# Maturing a nanobody against ComGF, one trial at a time

The target is ComGF, a competence protein from Facklamia; competence proteins help bacteria take up DNA. The binder is a nanobody. Residues are numbered sequentially along each chain as shown, not by an antibody scheme.

Target sequence: MNKNRLENHKWQTKLNEALIYQVVFEDEVAFFQLNEENFLEKAQQNLKPTSLEVSDLLTEHKEQLNFTARYHIEGNHINLIQSIHTAKQYEISFEGPKVTLISADGSEIVLERVKR

Starting nanobody sequence: QVQLVESGGGLVQPGGSLRLSCVDSRSISDNSIINWYRQAPGKERELVAALFIFGFEFYADSVKGRFTISRDNAKNTVYLQMRDLKPEDTAVYYCNLVDYDTLTRSPWGQGTQVTVSS

The predicted pose of the binder on its target:
């Protein structure tokens, strides 16, 4: 049940208004992809670092801005594993189009379902 | 348990200055995304400043040139320096930290009240 609900939808998570990630769960790999169009739009409204344009930042750091994690779902829990030394377990809580992944220390990943 | 504690608010006159602080029980690093939000009575919580990875800074139009976000990783502390304060800056201010390595958001703290009144 929880596995199908996560895997059958496309999600987004907002770190703030400029950093919005699309998230897909497929074949035990979660893919996190930055919404580059939104990032460029929001960043153009800000003071820039003196040495970098926003588009150069995206190009220079593209590989660090998108990432993957393996996942394993057991009942009401999901384990996210980014490396042999980086693994964390979350309790899964669904509320309509929203799912919250809650770790034991109280930190959260909030996923909103994306249409289509 | 992760806990954020905001401080530094108070009552100031228009044109005055305040520096808000936020202390996190976890370590703050260059991979921490720092967000400062505010919420006035009857309004939605709004982002006023953010410090991203790679040192990129984001400010709401209403605070550009008046507010400065910063961090001191050695002290596990983030700051919002507010200058030329206006009555419309009156709100409860919240910090929020996101760990970029895990994309996890800290729980919301209690916030700190800023009141700008003559």
């Amino acid at each position: 049940m929880n596995k199908n609900r996560l895997e059958n939808h496309k999600w987004q998570t907002k770190l703030n208004e400029a950093l919005i990630y699309q998230v897909v769960f497929e074949d035990e790999v979660a893919f996190f992809q930055l919404n580059e169009e939104n990032f460029l739009e929001k960043a153009q409204q800000n003071l820039k670092p003196t040495s970098l344009e926003v588009s150069d930042l995206l190009t220079e750091h593209k590989e660090q801005l998108n990432f993957t994690a393996r996942y394993h779902i057991e009942g009401n829990h999901i384990n996210l594993i980014q490396s042999i030394h980086t693994a964390k377990q979350y309790e899964i809580s669904f509320e309509g189009p929203k799912v919250t992944l809650i770790s034991a220390d109280g930190s959260e990943i909030v996923l909103e379902r994306v249409k289509r | 348990q992760v806990q954020l504690v905001e401080s530094g608010g108070g009552l100031v006159q228009p044109g005055g200055s305040l520096r808000l602080s936020c202390v996190d029980s976890r370590s703050i690093s260059d991979n921490s995304i720092i967000n400062w939000y505010r919420q006035a009575p009857g309004k939605e919580r709004e982002l006023v400043a953010a410090l991203f990875i790679f040192g990129f800074e984001f400010y709401a139009d209403s605070v550009k040139g008046r507010f400065t976000i910063s961090r001191d990783n050695a002290k596990n502390t983030v700051y919002l320096q507010m200058r030329d304060l206006k009555p419309e800056d009156t709100a409860v201010y919240y910090c929020n930290l996101v760990d970029y390595d895990t994309l996890t958001r800290s729980p919301w703290g209690q916030g700190t009240q800023v009141t700008v009144s003559s």

No laboratory measurement stands behind what follows: the structures are computed, and each effect is called from a structure prediction model's own scoring of the interface.

The site on the target has three parts. Strand residues Leu15, Leu19, Tyr21, Phe32 and Phe67 offer a largely nonpolar surface. Beside them, helices and a loop present a mixed surface that includes Phe39, Asn46, Leu47, Lys48, Leu57, His61 and Gln64. At the far edge lie Tyr90 and the stretch from Asp105 to Ile109. In the starting model, the nanobody's CDR2 covers the helical side, while CDR3 spans the strands and the far edge.

Each trial applies its mutations to the reference, the best design so far.

## Trial 1: Ala50Ser/Val98Pro

Ala50, in CDR2, only grazes target Asn16. Val98, in CDR3, rests against target Leu15. Applied to this binder, Ala50Ser/Val98Pro is predicted to be strongly detrimental to binding, so the reference stays. The model finds no reliable placement for the variant. Proline's rigidity may disturb CDR3, but the pair is not separated here.

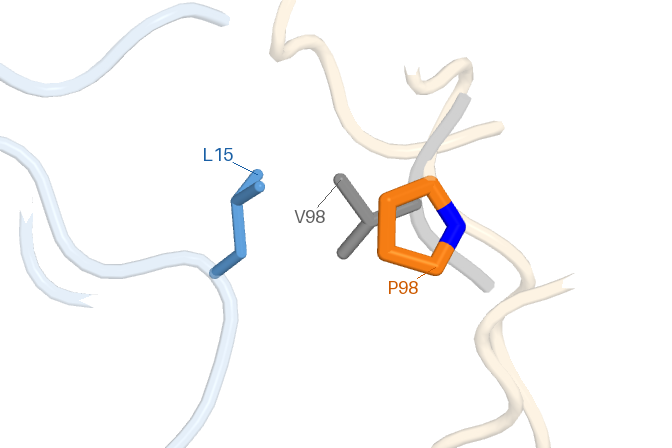
Close-up of Val98Pro near target Leu15, with the old side chain in gray, the new one in orange and the target's residues in blue. Only one of the repeated predictions is pictured each time, with dashes for its possible hydrogen bonds; a bond that most other predictions lack is treated as absent in the text.

## Trial 2: Phe52Pro

Phe52, in CDR2, lies against target Asn16, Ala18, Leu19 and Phe39. Model output for Phe52Pro: severely impaired binding to the target. The reference is unchanged, and the variant has no dependable pose. Proline is smaller and lacks the aromatic ring, so it probably cannot fill the same space.

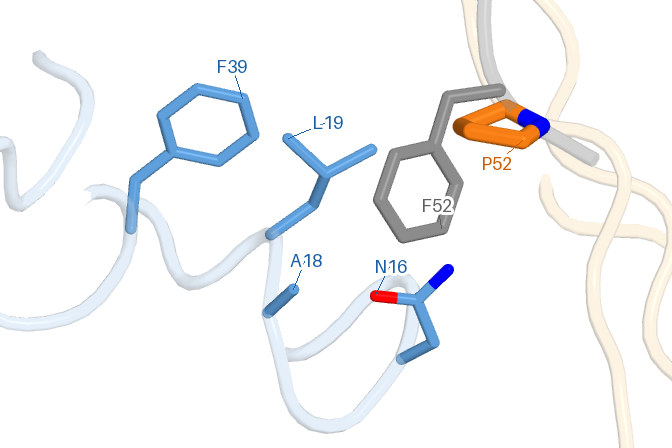
Close-up of Phe52Pro, laid onto the earlier design's pose, with target Asn16, Ala18, Leu19 and Phe39.

## Trial 3: Tyr100Phe/Asp101Asn

Both residues are in CDR3. Tyr100 contacts target Leu15 and Tyr21, and its side chain hydrogen-bonds to Tyr21 and to the backbone of Gln64 and Leu65. Asp101 uses its own backbone to hydrogen-bond to target Gln82. Modeling suggests that, upon Tyr100Phe/Asp101Asn, the binder loses a large amount of affinity; the reference stands. No trustworthy pose emerges. One mutation removes a hydroxyl and the other a negative charge, and this trial cannot say which matters more.

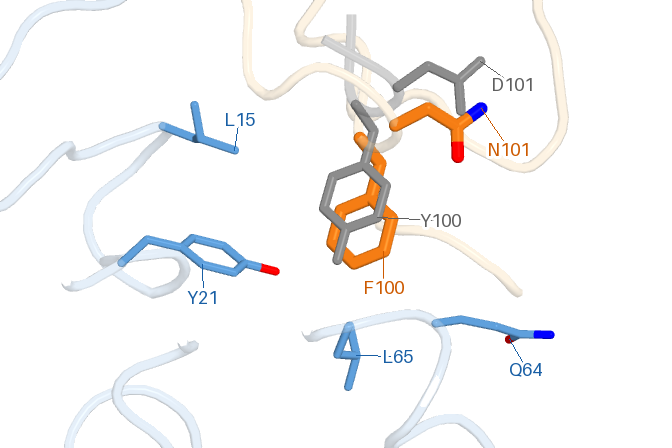
Close-up of Tyr100Phe and Asp101Asn with target Leu15, Tyr21, Gln64 and Leu65.

## Trial 4: Arg26Phe

Arg26, in CDR1, makes only slight contact with target Ser107. Variant Arg26Phe, scored against the target, shows no predicted change in affinity to speak of, and the reference is kept. Phe26 finds no lasting partner, and Tyr100 no longer touches target Tyr21. With so little contact to lose, Arg26 probably contributes little in this model.

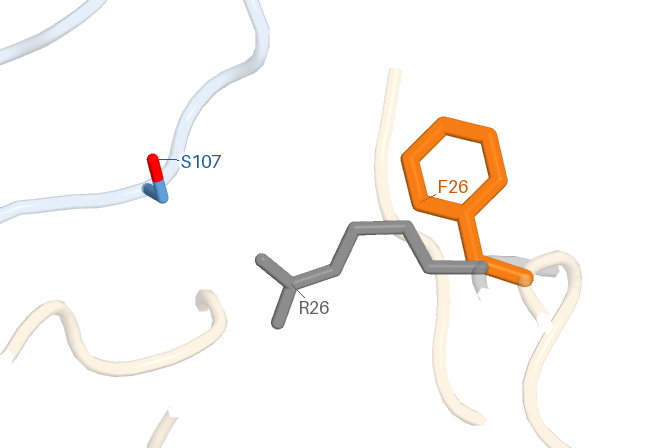
Close-up of Arg26Phe near target Ser107.

## Trial 5: Thr102Ile/Thr104Asn

In CDR3, Thr102 lightly brushes target Gln82, Tyr90 and Ile109, while Thr104 sits against Tyr90, Ser107, Glu108 and Ile109. Applied to this binder, Thr102Ile/Thr104Asn is predicted to be detrimental to binding, and the reference remains. The variant's pose is too uncertain to read contacts from. Asparagine lacks threonine's methyl group, which may cost contact at the edge, though Thr102Ile could also be to blame.

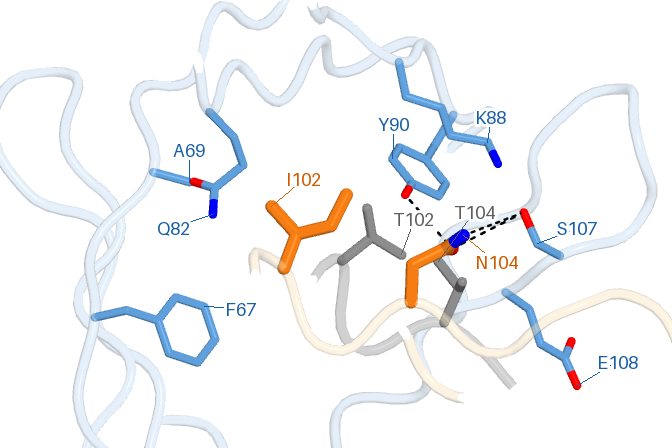
Close-up of Thr104Asn and Thr102Ile with target Phe67, Ala69, Gln82, Lys88, Tyr90, Ser107 and Glu108.

## Trial 6: Asp101Thr

This mutation tests Asp101 alone, with its backbone hydrogen bond to target Gln82. Model output for Asp101Thr: severely impaired binding to the target. The reference does not move, and again the pose cannot be trusted. The listed contact comes from the backbone, which threonine also has, so the contacts do not explain the loss. Like Asp101Asn, this mutation removes the negative charge.

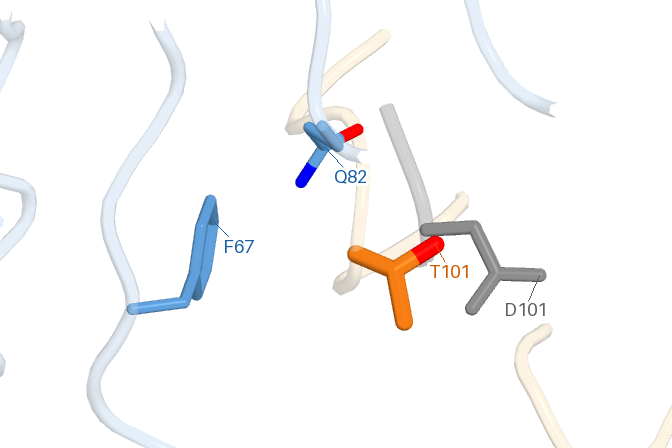
Close-up of Asp101Thr with target Phe67 and Gln82.

## Trial 7: Leu103His

Leu103, in CDR3, nestles among target Leu15, Phe32 and Phe67. Modeling suggests that, upon Leu103His, the binder loses affinity, so the reference holds. The model settles on no clear pose. Histidine is more polar than leucine and probably suits this nonpolar surface less well.

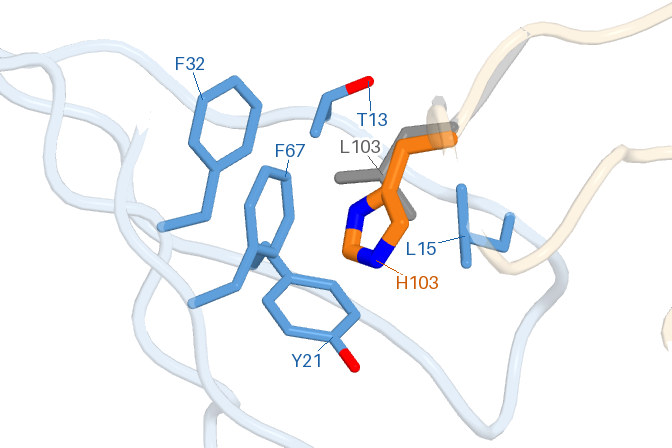
Close-up of Leu103His with target Thr13, Leu15, Tyr21, Phe32 and Phe67.

## Trial 8: Ala50Ser/Leu103Trp

Ala50 still only grazes target Asn16, and Leu103 still meets Leu15, Phe32 and Phe67. Variant Ala50Ser/Leu103Trp, scored against the target, shows roughly unchanged predicted affinity, and the reference is retained. The binder now sits differently. Trp103 contacts target Ala18, Phe39, Lys42, Ala43, Asn46 and Leu47, and Ser50 hydrogen-bonds to Gln64. Tryptophan's bulk may favor the new placement, which makes a residue-by-residue comparison unsafe.

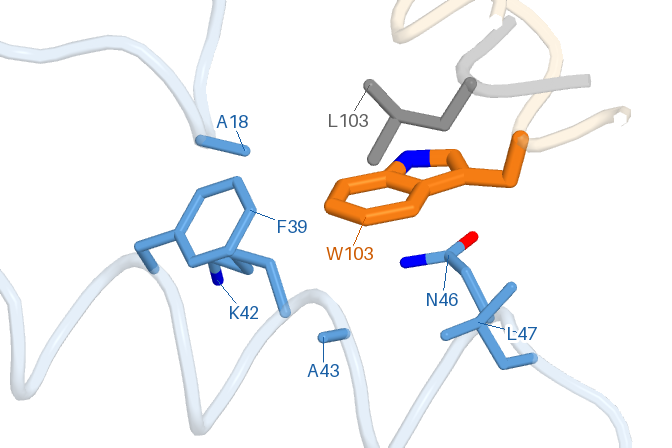
Close-up of Leu103Trp, with the old binder laid onto the new pose, and target Ala18, Phe39, Lys42, Ala43, Asn46 and Leu47.

## Trial 9: Phe54Ser/Tyr59Lys

Both residues are in CDR2. Phe54 covers target His61 and Leu65, while Tyr59 lightly meets Asn46. Applied to this binder, Phe54Ser/Tyr59Lys is predicted to be detrimental to binding; the reference stays. Ser54 reaches nothing consistently, though Lys59 gains a hydrogen bond from its backbone to Asn46. Elsewhere, Ile33 and Asn35 lose their contacts with Leu15, and Phe52 loses Asn16. Serine is probably too small to replace the phenylalanine ring.

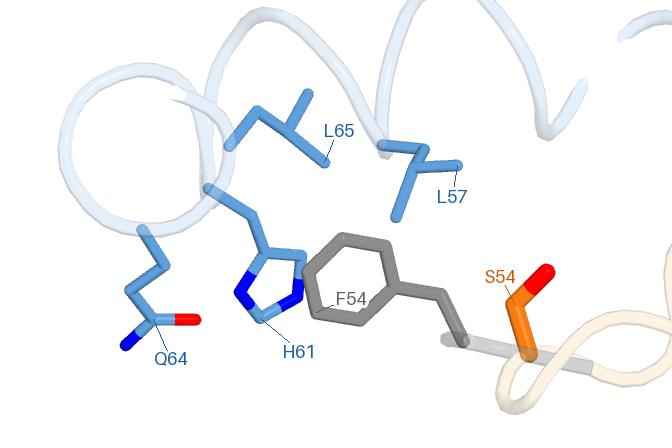
Close-up of Phe54Ser with target Leu57, His61, Gln64 and Leu65.

## Trial 10: Ser32Asn/Leu103Met

Ser32, in CDR1, has no lasting target contact, and Leu103 occupies the nonpolar surface described above. Model output for Ser32Asn/Leu103Met: improved binding to the target. Both mutations are carried forward in a new reference. Asn32 still touches nothing steadily. Met103 keeps Leu15, Phe32 and Phe67 and adds Tyr21, although Tyr100 gives up Tyr21. Methionine's long, nonpolar side chain plausibly suits this surface, but the pair is not separated.

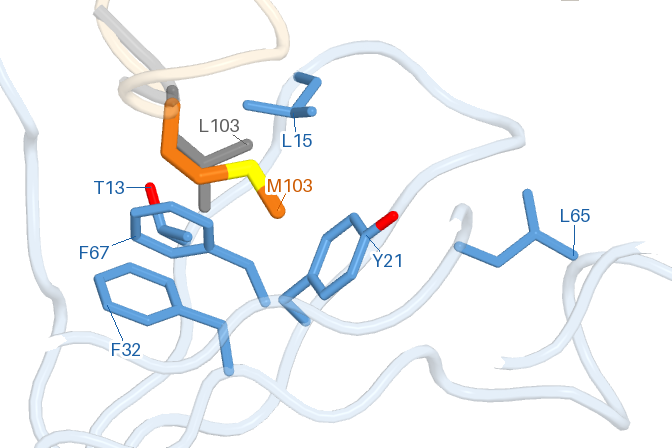
Close-up of Leu103Met with target Thr13, Leu15, Tyr21, Phe32, Leu65 and Phe67.

## Trial 11: Glu57Pro/Thr104Leu

Glu57, in CDR2, forms a salt bridge with target Lys48. Thr104 sits against Tyr90, Glu108 and Ile109. Modeling suggests that, upon Glu57Pro/Thr104Leu, the binder loses a large amount of affinity, and the reference is unaltered. No believable pose results. Proline has no charge with which to keep the salt bridge, but the share of each mutation is unknown.

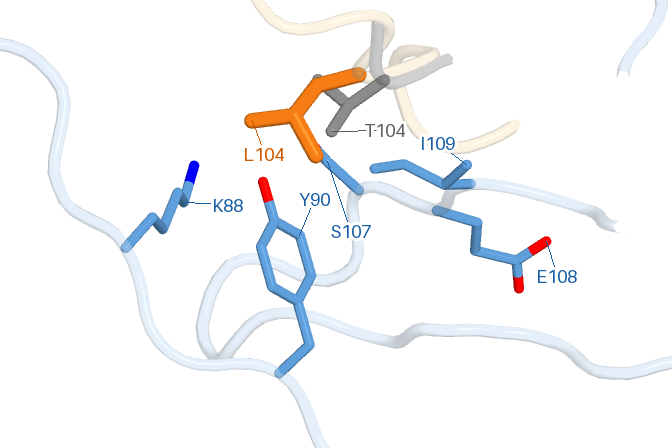
Close-up of Thr104Leu with target Lys88, Tyr90, Ser107, Glu108 and Ile109.

## Trial 12: Val98Ala

Val98 rests against target Leu15. Variant Val98Ala, scored against the target, shows a large predicted gain in affinity and becomes the new reference. Ala98 keeps the Leu15 contact. Tyr37 gains a hydrogen bond to Glu17, Thr104 reaches Ser107, and Arg105 meets Leu15. The smaller side chain may let its neighbors settle closer, though these contacts alone do not account for so large an effect.

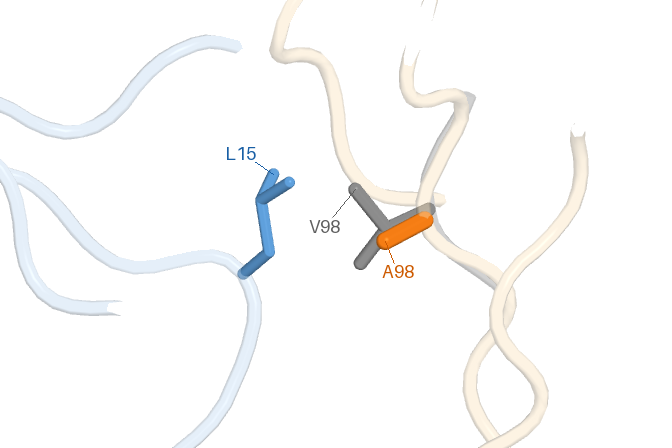
Close-up of Val98Ala with target Leu15.

## Trial 13: Phe54His/Tyr100Leu

In the current reference, Phe54 meets target Leu57 and His61, and Tyr100 meets only Leu65. Applied to this binder, Phe54His/Tyr100Leu is predicted to be beneficial for binding, and both mutations enter the reference. His54 stays against His61 and hydrogen-bonds to His61 and Gln64; Leu100 touches Leu15 and Leu65. Asn31 gains a hydrogen bond to Gln64, and Ile53 gains Leu57 and Gln64. In exchange, Ile33 loses Leu15 and Lys64 loses its packing against Asn46. Histidine combines a ring with polarity, which plausibly suits this mixed patch, but the credit cannot be divided.

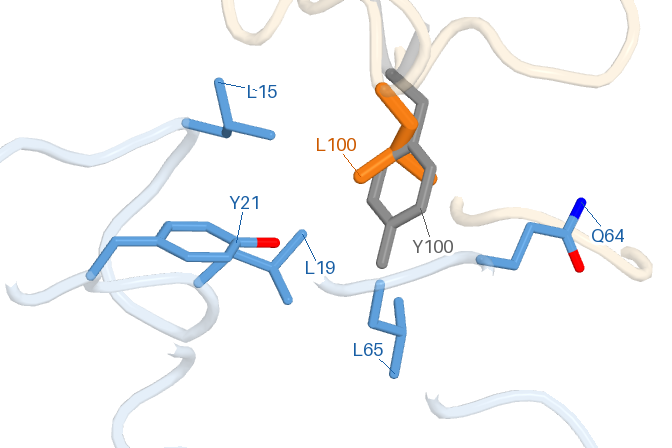
Close-up of Tyr100Leu with target Leu15, Leu19, Tyr21, Gln64 and Leu65.

## Trial 14: Asn35Ser/Phe56Ile

Asn35, in CDR1, hydrogen-bonds through its side chain to the backbone of target Leu15, and also to Asn16. Phe56, in CDR2, covers Leu47, Thr50, Leu52 and Leu57. Model output for Asn35Ser/Phe56Ile: severely impaired binding to the target. The reference stays. Ser35 hardly meets Asn16, and Ile56 keeps only Leu57. Contacts from Tyr37, Leu47 and Asp61 also disappear. Both replacements are smaller, which probably explains some of the lost contact.

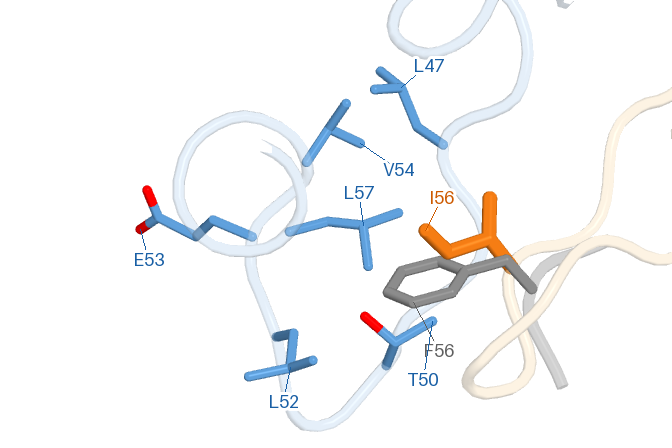
Close-up of Phe56Ile with target Leu47, Thr50, Leu52, Glu53, Val54 and Leu57.

## Trial 15: Phe58Leu

Phe58, in CDR2, leans on target Asn46 and Leu47. Modeling suggests that, upon Phe58Leu, the binder roughly retains its affinity, so the reference is kept. Leu58 holds Asn46 and exchanges Leu47 for Lys42, while Asp61 loses its hydrogen bond to Asn46. A nonpolar side chain of moderate size may be enough here.

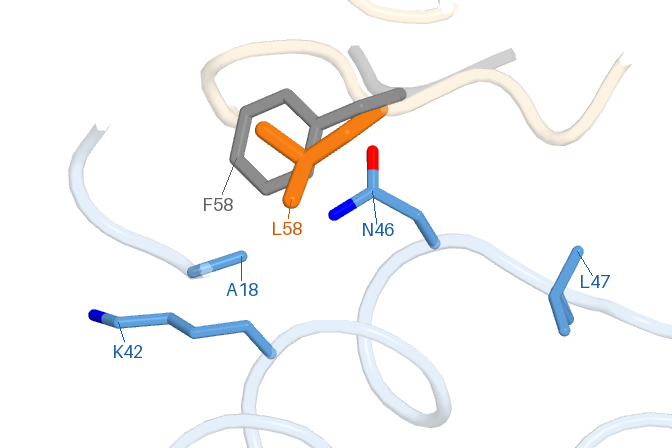
Close-up of Phe58Leu with target Ala18, Lys42, Asn46 and Leu47.

## Trial 16: Thr104Pro

Thr104 sits against target Tyr90, Ser107, Glu108 and Ile109. Variant Thr104Pro, scored against the target, shows a large predicted loss in affinity, and the reference is unchanged. Its pose is unreliable. Proline is rigid and lacks threonine's hydroxyl, either of which may matter.

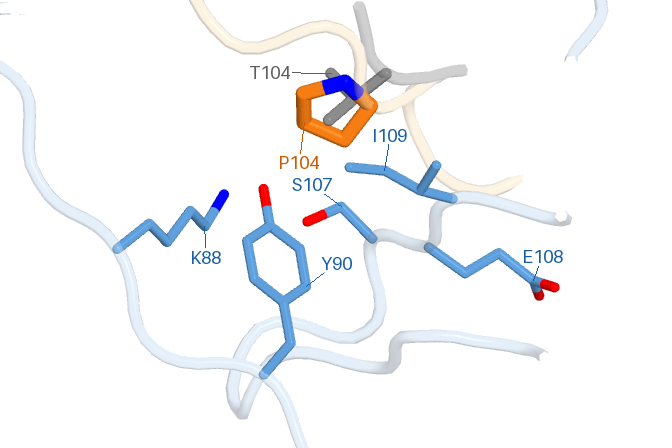
Close-up of Thr104Pro with target Lys88, Tyr90, Ser107, Glu108 and Ile109.

## Trial 17: Ile53Pro/Phe58Ser

Ile53 touches target Leu57 and Gln64, and Phe58 touches Asn46 and Leu47. Applied to this binder, Ile53Pro/Phe58Ser is predicted to be detrimental to binding; the reference remains. Pro53 has no steady partner, and Ser58 keeps only Asn46. Ile33 regains Leu15, but Asn31 loses its hydrogen bond to Gln64, and Phe52 loses Ala18 and Leu47. Both mutations reduce nonpolar bulk, a likely cost on this side.

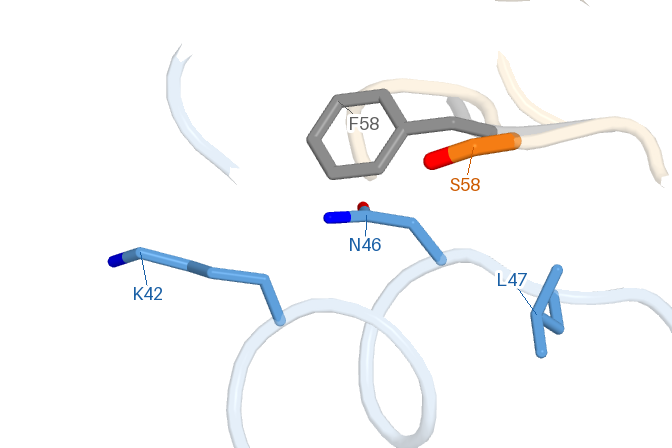
Close-up of Phe58Ser with target Lys42, Asn46 and Leu47.

## Trial 18: Pro107Phe

Pro107, late in CDR3, rests on target Gly106. Model output for Pro107Phe: impaired binding to the target. The reference is not replaced. Phe107 touches more of the target, namely Ile102, Gly106, Ser107 and Glu108, and His54 gains Leu57. Phe58, however, loses Leu47, and Asp61 loses its hydrogen bond to Asn46. The added bulk may unsettle the fit, but the contacts do not settle the matter.

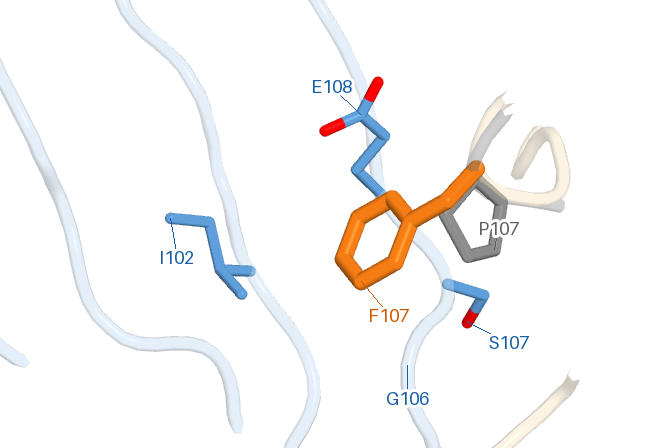
Close-up of Pro107Phe with target Ile102, Gly106, Ser107 and Glu108.

## The final design

The best design overall is the reference set in trial 13, carrying Ser32Asn, Phe54His, Val98Ala, Tyr100Leu and Leu103Met. Its predicted binding is far better than the starting design's.

Final nanobody sequence: QVQLVESGGGLVQPGGSLRLSCVDSRSISDNNIINWYRQAPGKERELVAALFIHGFEFYADSVKGRFTISRDNAKNTVYLQMRDLKPEDTAVYYCNLADLDTMTRSPWGQGTQVTVSS

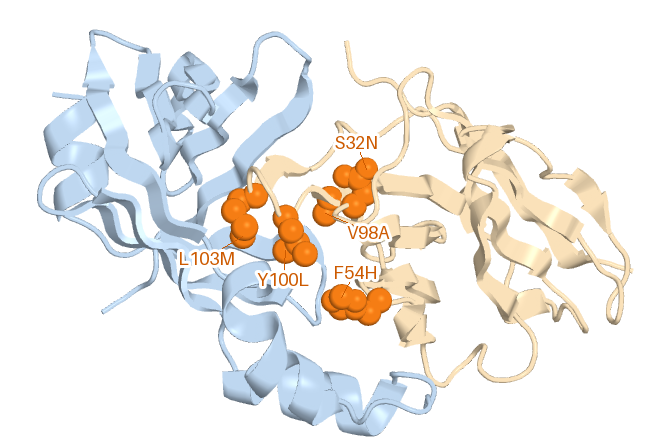
The whole final complex, with the target in pale blue, the binder in pale orange and the side chains that differ from the start as orange spheres.

## What this target wants from a binder

Against the strands, the predictions favor a nonpolar CDR3. Position 103 favors a flexible, nonpolar side chain such as methionine, though that mutation came with Ser32Asn; histidine fares worse. Position 98 favors small alanine, the clearest single gain, and proline there is best avoided. Leucine is accepted at position 100, alongside Phe54His.

On the helical side, the predictions favor keeping Phe52. Position 54 seems to want a ring, with histidine promising and serine poor, though each was tested in a pair. Position 58 tolerates leucine. Keeping Asn35, Phe56 and Glu57 is prudent, since the paired mutations that replaced them all lost predicted affinity.

At the far edge, threonine is favored at position 104: proline fails alone, and asparagine and leucine fail in pairs. Asp101 is also best kept, though its contacts do not show why. Pro107 is preferred to phenylalanine, a reminder that more contact does not guarantee a better prediction.